Sequence variants of a minibinder against an IrrE N-terminal-like domain-containing protein

The target is an IrrE N-terminal-like domain-containing protein from Bacteroidota, and the sequence used here may represent a single domain of it.

Target sequence: MKYSQNILNCIVNFLNSINIKIVEEKLPNNTFLPGISIKGNIILMDPEKLKYPGDLLHEAGHIAVTEEKIRPFIGTDKIGSNWPTDGDEIAAILWSYAASHHLNLNLEVVFHPNGYKNDSKWLIAQFSNKNYLGLPLLEWMSLCDKDEFPKMKKWLR

The site comprises the helical target residues D86, I90, I93, N114, G115, Y116, N118, D119, W122, L123 and F127, and the loop residues F32, K117, L133 and G134. The binder is a 94-residue minibinder.

Starting design: MIVQLKTEGKTAYQVAKEFKKKFKLDDILFYMVLLFINRARNSGGKSMKHKLKGKDKDGKEIEAYVFVDKKNDAALIADADDKEEFDKLVKKLQ

The two are predicted to dock like this:
């Protein structure tokens, strides 16, 4: 599948600007998301295997909502089996929506059918109708004020 | 309370919505159930179970146990009162 280089560059530039470092690296075929692996605050990205540039925002969401002191353990056995929690997943998805809005991206870039199937339409409908599932979690993490969302006050927990 | 559904031909959304109705889940807990069912359906032929904590529509705290079998044609949800029956059914359906 072909992806837009302009969309990829937009996402990469944004993530670097908020200290989520994108490093190009050759990756095996068995990564959880095609061409993507995460380690601490670093997203390893294989341009030859990457299929969906919006997956970078989803993985960035997990880095962003993870507590700073445990963030270095992402991608290692030390992170434990309880990461991410169900609440963390909901927060990361809503974070990725806020990033899509900030970057003026089509929601289908992140909420694409191959990742969410019929649920991508439901998610897009929720966010398009301003039903921001998980907003209390982002507010509790001090990432936004509910009255200003989708405008974020900071990007990393 | 325990609910078993035949899920052949149903989307993850349809299954989660039925569970939402029967357990009176709030929107956040419904979303957690939906995400779990999608994850289970992408597991490559493995059965999956998961423990969820959240609230019903009235704000009452609930603890729910959710299971999807390896063929994705049955799903269970139970509260803590029926945890023992849930475990027995999971063993039968695995």
């Amino acid at each position: 599948m072909k992806y837009s280089q302009n969309i990829l560059n937009c996402i990469v530039n944004f993530l670097n600007s908020i200290n989520i470092k994108i490093v190009e690296e050759k990756l095996p075929n068995n990564t959880f998301l095609p061409g993507i692996s995460i380690k601490g605050n670093i997203i390893l990205m294989d341009p030859e295997k990457l299929k969906y540039p919006g997956d970078l925002l989803h993985e960035a969401g997990h880095i962003a909502v993870t507590e700073e002191k445990i963030r270095p353990f992402i991608g290692t056995d030390k992170i434990g089996s309880n990461w991410p929690t169900d609440g963390d997943e909901i927060a990361a998805i809503l974070w990725s929506y806020a990033a899509s809005h900030h970057l003026n991206l089509n929601l289908e870039v992140v909420f694409h059918p191959n990742g969410y199937k019929n649920d991508s339409k439901w998610l897009i409908a929720q966010f398009s109708n301003k039903n921001y599932l998980g907003l209390p979690l982002l507010e509790w993490m001090s990432l936004c004020d509910k009255d200003e969302f989708p405008k974020m006050k900071k990007w990393l927990r | 309370m325990i609910v078993q559904l035949k899920t052949e031909g149903k989307t993850a959304y349809q299954v989660a919505k039925e569970f939402k109705k029967k357990f009176k889940l709030d929107d956040i807990l419904f979303y957690m159930v939906l995400l779990f069912i999608n994850r289970a359906r992408n597991s490559g032929g493995k059965s999956m179970k998961h423990k969820l904590k959240g609230k019903d529509k009235d704000g009452k705290e609930i603890e729910a146990y959710v299971f999807v079998d390896k063929k994705n044609d049955a799903a269970l949800i139970a509260d803590a009162d029926d945890k023992e029956e849930f475990d027995k059914l999971v063993k039968k359906l695995q």

All structures and binding outcomes described here are computed predictions, not measurements. Each mutant is made from the running best, initially the starting design, and compared with it.

It seems that F30M, in binder helix 2, is favorable to predicted binding. The starting design cannot be placed reliably on the target, whereas the mutant adopts a defined pose with M30 against target W122. A flexible methionine may fit beside the indole more easily than a rigid phenyl ring does. F30M is carried forward.

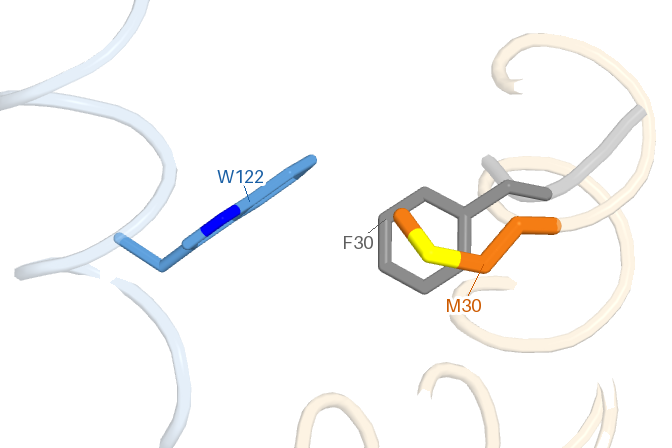
F30M beside target W122, with the old side chain in gray, the new one in orange and the target in blue. These views use one predicted model apiece and draw its polar contacts as dashes; the discussion ignores those that don't recur across predictions.

Against the target, Y13V in binder helix 1 makes for a better predicted binder. Like tyrosine, valine contacts target W122 and hydrogen-bonds through its backbone to target D119, but it also packs against D119. The smaller side chain may let this end of the helix settle more comfortably, although binder N38 loses its contact with target Y116. Y13V is retained.

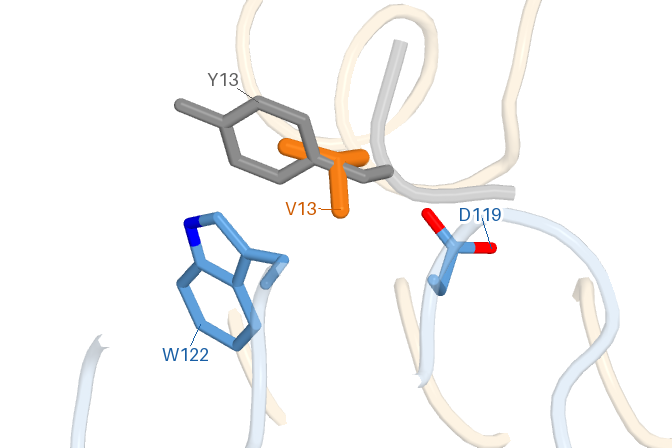
Y13V with target D119 and W122.

Once Y31V is introduced into helix 2, the binder is predicted to bind far more loosely. Binder Y31 lies among target I90, W122, L123 and L133, and with valine there is no longer a reliable pose. Valine is probably too short to span this hydrophobic patch, and Y31 stays.

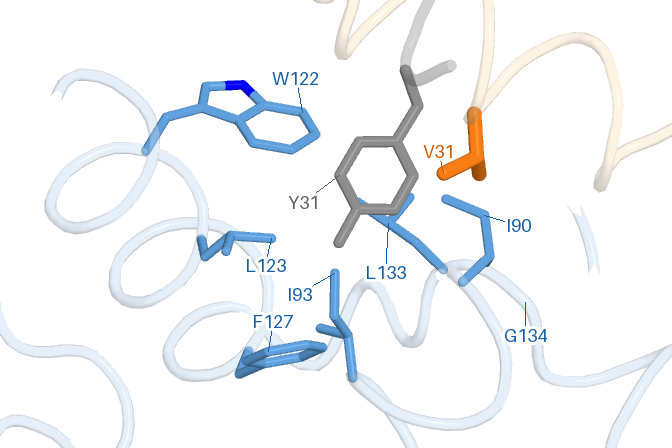
Y31V among target residues including I90, W122, L123 and L133.

With N38K in place in helix 2, modelled binding is far weaker than for the running best. Binder N38 hydrogen-bonds to target D119, while the lysine mutant cannot be docked with confidence. Lysine could in principle pair with an aspartate, so the result suggests that the length and hydrogen-bonding geometry of asparagine matter more here than complementary charge.

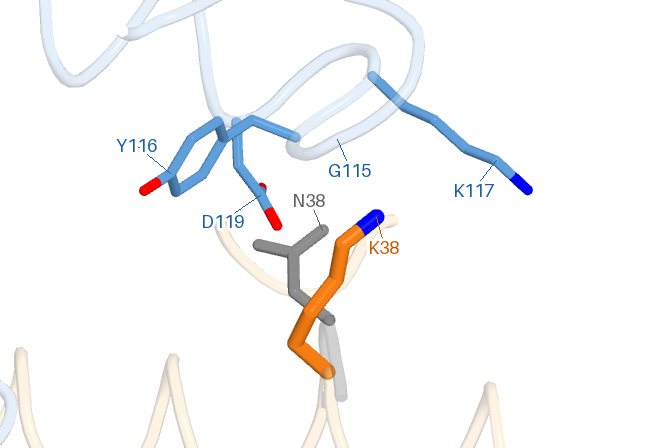
N38K with target G115, Y116, K117 and D119.

With N38Y in place, the binder is expected to underperform the running best by a wide margin. The amide that bonds to target D119 is again removed, and the binding pose becomes uncertain. Both a long cation and a bulky ring fare badly, consistent with a confined polar site, and N38 is kept.

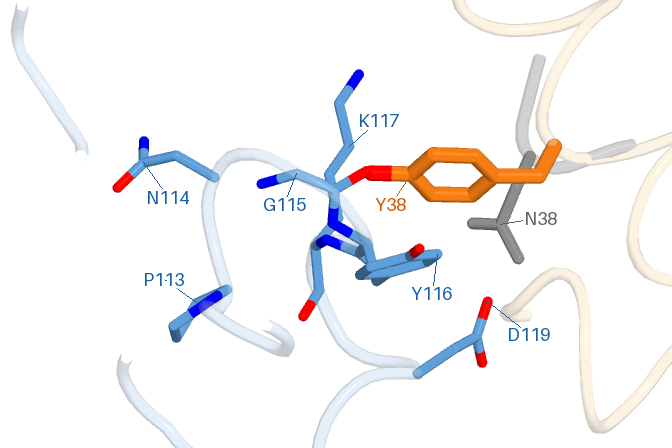
N38Y beside target P113 to K117 and D119.

Once M32F is in helix 2, predicted affinity is lower. Binder M32 rests against target D86 and I90, and phenylalanine keeps both contacts while also reaching G87. The added contact brings no benefit, perhaps because a rigid ring adapts less well than methionine to this partly charged edge of the site.

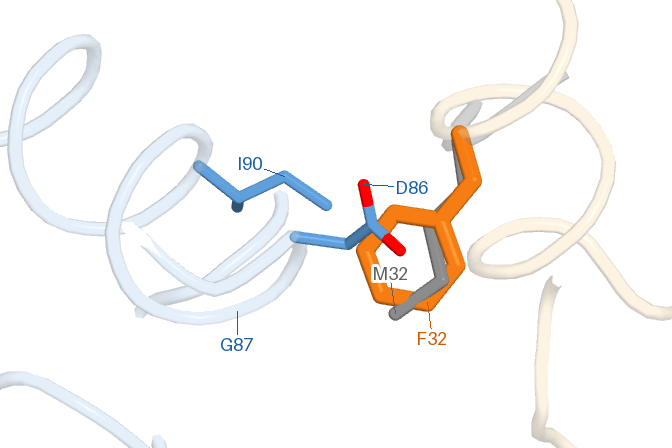
M32F with target D86, G87 and I90.

Y31H, when placed in the running best, appears highly unfavorable to computed binding. The packing of tyrosine on target I90, W122, L123 and L133 gives way to a complex with no dependable arrangement. Histidine is aromatic but smaller and more polar, which likely suits these nonpolar neighbors poorly.

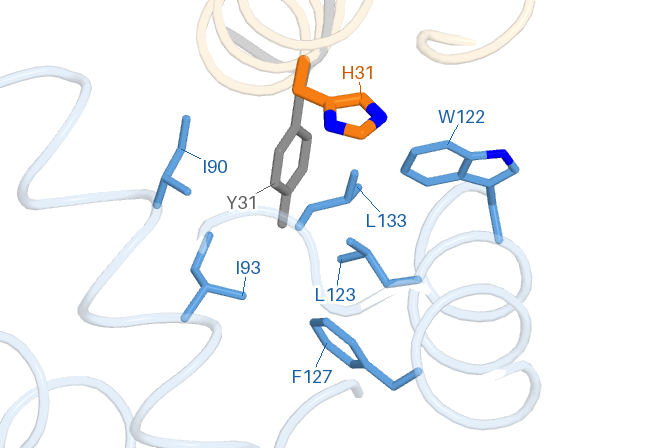
Y31H superimposed on the earlier design's pose, with target residues including I90, W122, L123 and L133.

Against the target, L35W in helix 2 makes for a much worse binder in the predictions. Binder L35 packs against target I93, whereas the tryptophan mutant finds no well-defined position. The large indole probably overfills a space that accommodates leucine, and L35 stays.

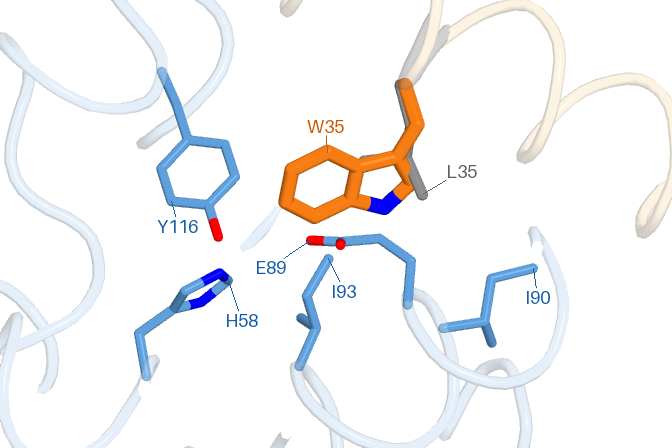
L35W superimposed on the earlier design's pose, with target H58, E89, I90, I93 and Y116.

Once M30F restores the starting residue, the binder is modelled to hold the target more loosely. Both side chains contact target W122, and binder L52 even gains a contact with target D86, so the contacts alone do not explain the decline. The result agrees with the earlier preference for methionine, now with valine at binder position 13.

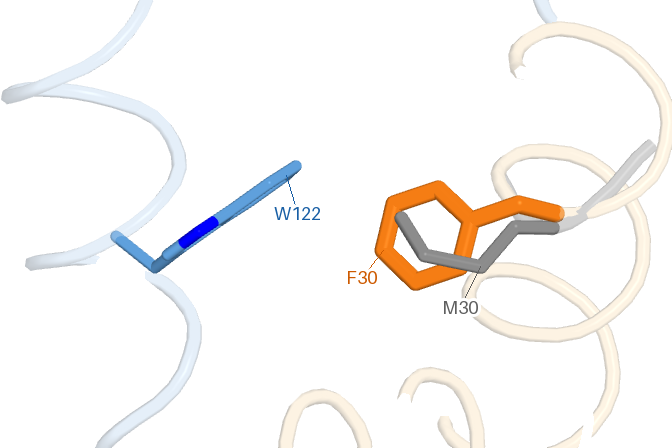
M30F beside target W122.

With V13A in place, predicted binding is stronger than for the running best. Alanine keeps the backbone hydrogen bond to target D119 and the contact with W122, but gives up packing on D119. Elsewhere, binder N38 now packs against target Y116 and hydrogen-bonds to its backbone, and binder L52 meets target D86. The smaller residue may permit a small shift of the binder as a whole. V13A is carried forward.

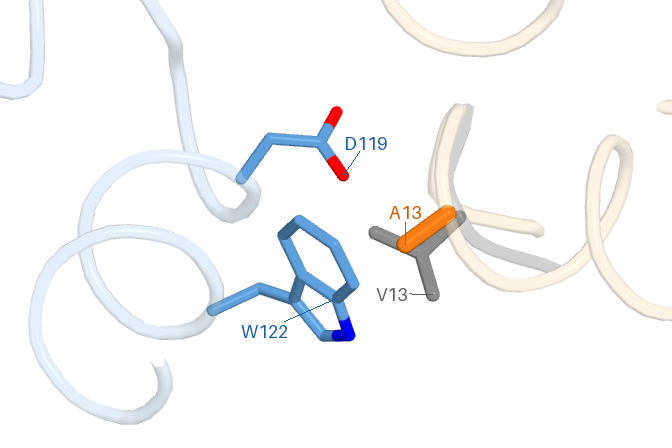
V13A with target D119 and W122.

With Y31F in place, the binder is predicted to underperform the running best. Phenylalanine preserves the contacts with target I90, W122, L123 and L133 and adds I93, but binder N38 loses both its packing and its hydrogen bond at target Y116. The ring seems to supply much of what tyrosine offers. The hydroxyl has no identified hydrogen-bond partner on the target, so its contribution may be indirect.

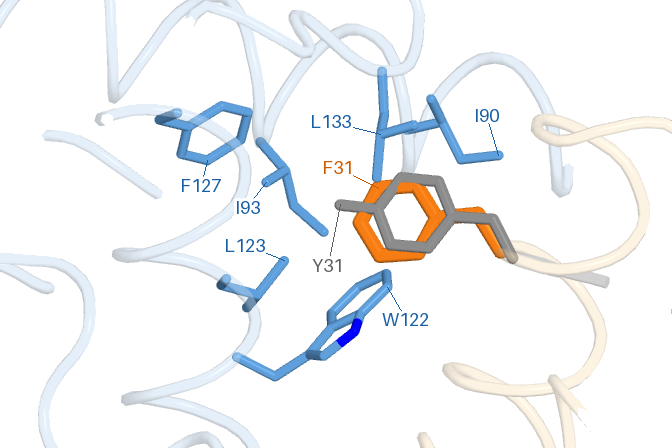
Y31F with target I90, I93, W122, L123, F127 and L133.

Once Y31L is in the sequence, affinity is expected to be far lower. Leucine still touches target I90, W122 and L133 but no longer reaches L123. Binder D27 gains a contact with target L133, while binder N38 again loses its interactions with target Y116. Hydrophobicity alone appears insufficient without the reach and flat face of a six-membered ring.

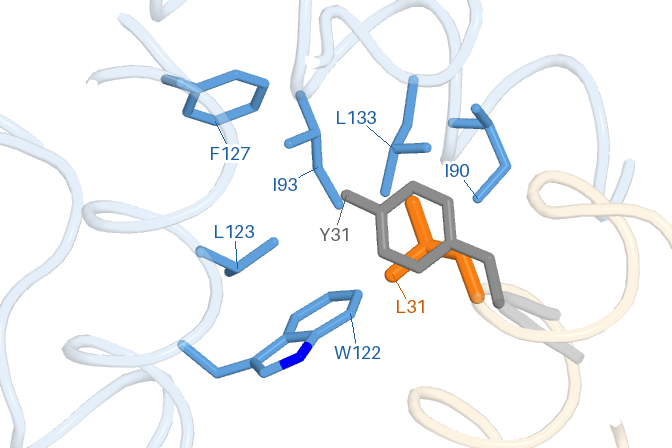
Y31L with target I90, I93, W122, L123, F127 and L133.

It seems that N42W, in binder helix 2, is largely inconsequential for predicted binding. Tryptophan, like asparagine, hydrogen-bonds to the backbone of target G115, and it adds packing on N114, G115 and K117. Binder N38, however, loses its packing on target Y116, which may offset the gain. The running best keeps N42.

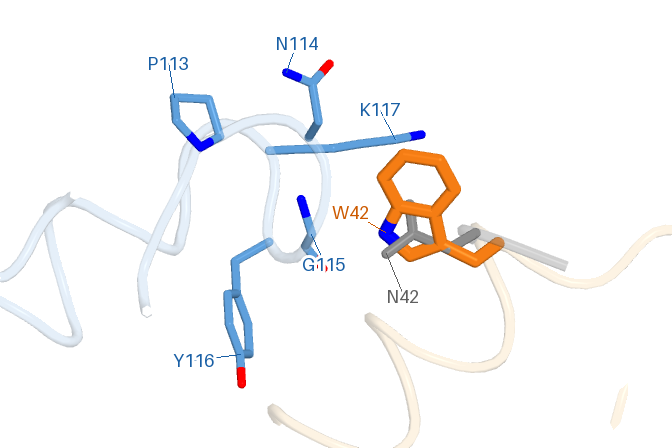
N42W along target residues P113 to K117.

Against the target, A13V/L34F/H50K makes for a better predicted binder. In helix 1, V13 regains packing on target D119 and keeps the backbone hydrogen bond and the W122 contact. In helix 2, L34 touches only target W122, whereas F34 also reaches D119 and L123. In strand 2, K50 forms a salt bridge with target D86 in place of the hydrogen bond and packing made by histidine.

Elsewhere, binder T11 gains a hydrogen bond to target D119, binder N38 exchanges its hydrogen bonds to target Y116 and D119 for one to the G115 backbone, and binder L52 draws away from target D86. Broader aromatic packing and charge pairing are plausible sources of the gain, especially as alanine is preferred to valine when position 13 changes alone, but no single mutation can be credited. All three are carried forward.

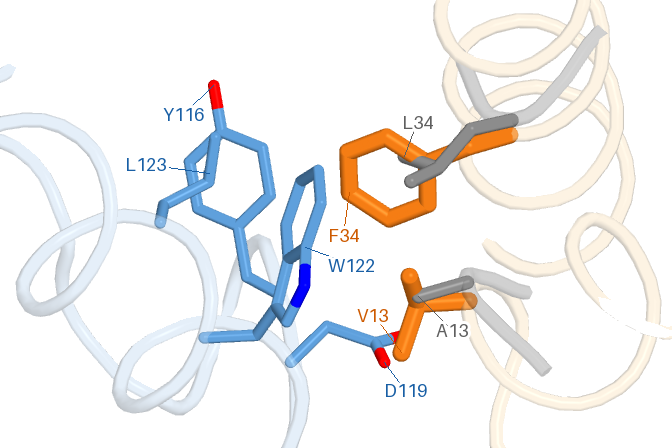
A13V and L34F with target Y116, D119, W122 and L123.

Once N42Y is introduced, the binder is predicted to bind more loosely. Tyrosine lies against target K117 but lacks the hydrogen bond to the G115 backbone. Binder N38 also lets go of G115 and bonds to target D119 instead. Since tryptophan at position 42 keeps the G115 bond and is tolerated, that bond may matter more than side-chain size.

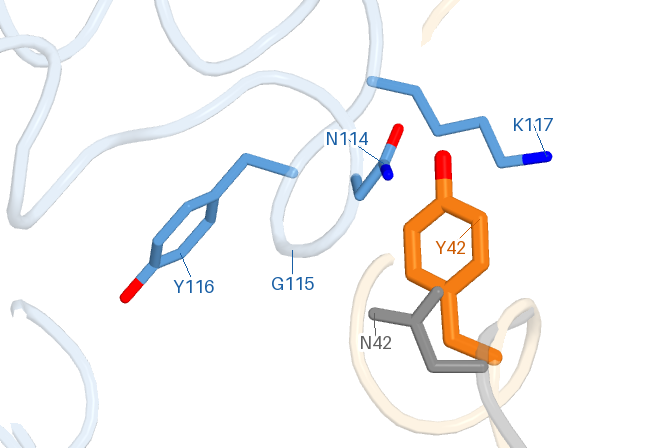
N42Y with target N114, G115, Y116 and K117.

With T11R/A12H/L52H in place, computed binding is far weaker than for the running best. Before the change, binder T11 in a loop and the backbone of A12 in helix 1 both hydrogen-bond to target D119, while L52 in strand 2 only grazes target D86. The mutant has no trustworthy placement. Larger residues at 11 and 12 may crowd D119, but their effects cannot be separated from that of L52H.

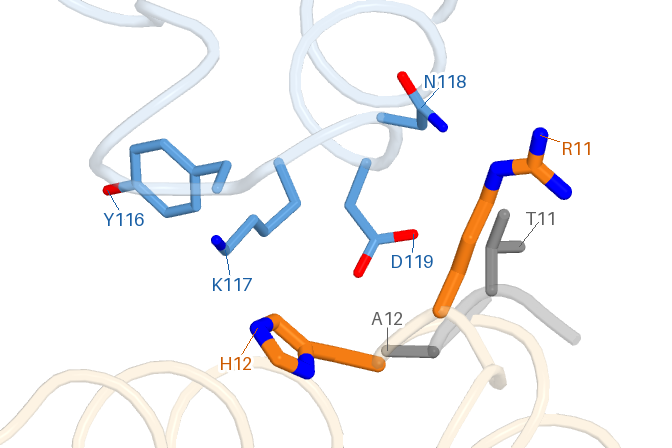
T11R and A12H with target Y116, K117, N118 and D119.

With Y31A in place, the binder is expected to fall far short of the running best. Alanine removes the ring that contacts target I90, W122, L123 and L133, and no convincing pose remains. A methyl group presumably leaves most of this patch uncovered, so Y31 is retained.

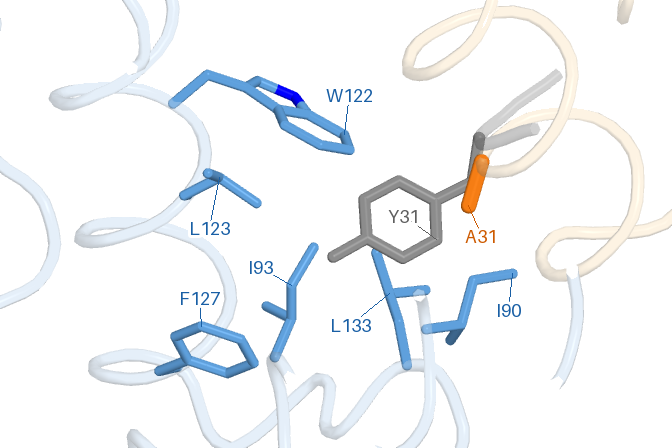
Y31A with target I90, I93, W122, L123, F127 and L133.

The best design overall is the A13V/L34F/H50K mutant, which differs from the starting design by Y13V/F30M/L34F/H50K. It is predicted to bind far better than the start, and its interface is modelled with confidence.

Final design: MIVQLKTEGKTAVQVAKEFKKKFKLDDILMYMVFLFINRARNSGGKSMKKKLKGKDKDGKEIEAYVFVDKKNDAALIADADDKEEFDKLVKKLQ

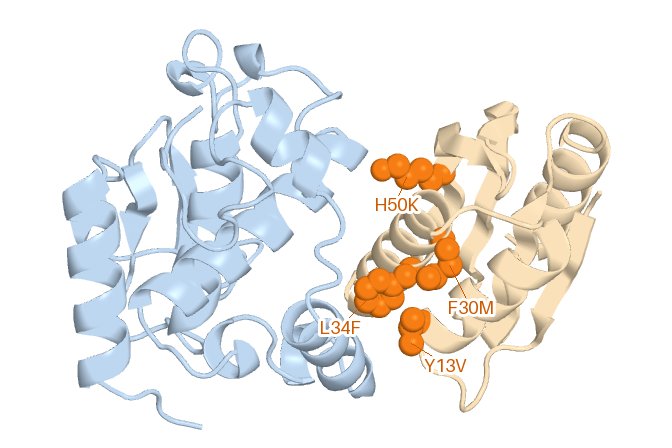
The final complex, with the target in pale blue, the binder in pale orange and the side chains that differ from the start as orange spheres.

The predictions favor a binder that lays a hydrophobic helix face across target I90, I93, W122, L123 and L133. Binder position 31 is central and is best as tyrosine: phenylalanine is worse, and leucine, histidine, valine and alanine are far worse. Around it, methionine is preferred to phenylalanine at 30 and 32, and leucine to tryptophan at 35, while I28 contacts target L133. Binder F34 spans target D119, W122 and L123, and binder K50 pairs with target D86, although both are supported only as part of a combined mutant.

At the polar part of the site, the predictions favor compact residues at binder positions 11 to 13, which hydrogen-bond to target D119, with alanine or valine preferred to tyrosine at 13. They also favor asparagine at 38 and a side chain at 42 that can hydrogen-bond to the target G115 backbone. The changes to avoid are shrinking the ring at 31, placing long or bulky residues at 35 or 38, and giving up the hydrogen bonds to G115 in exchange for extra packing.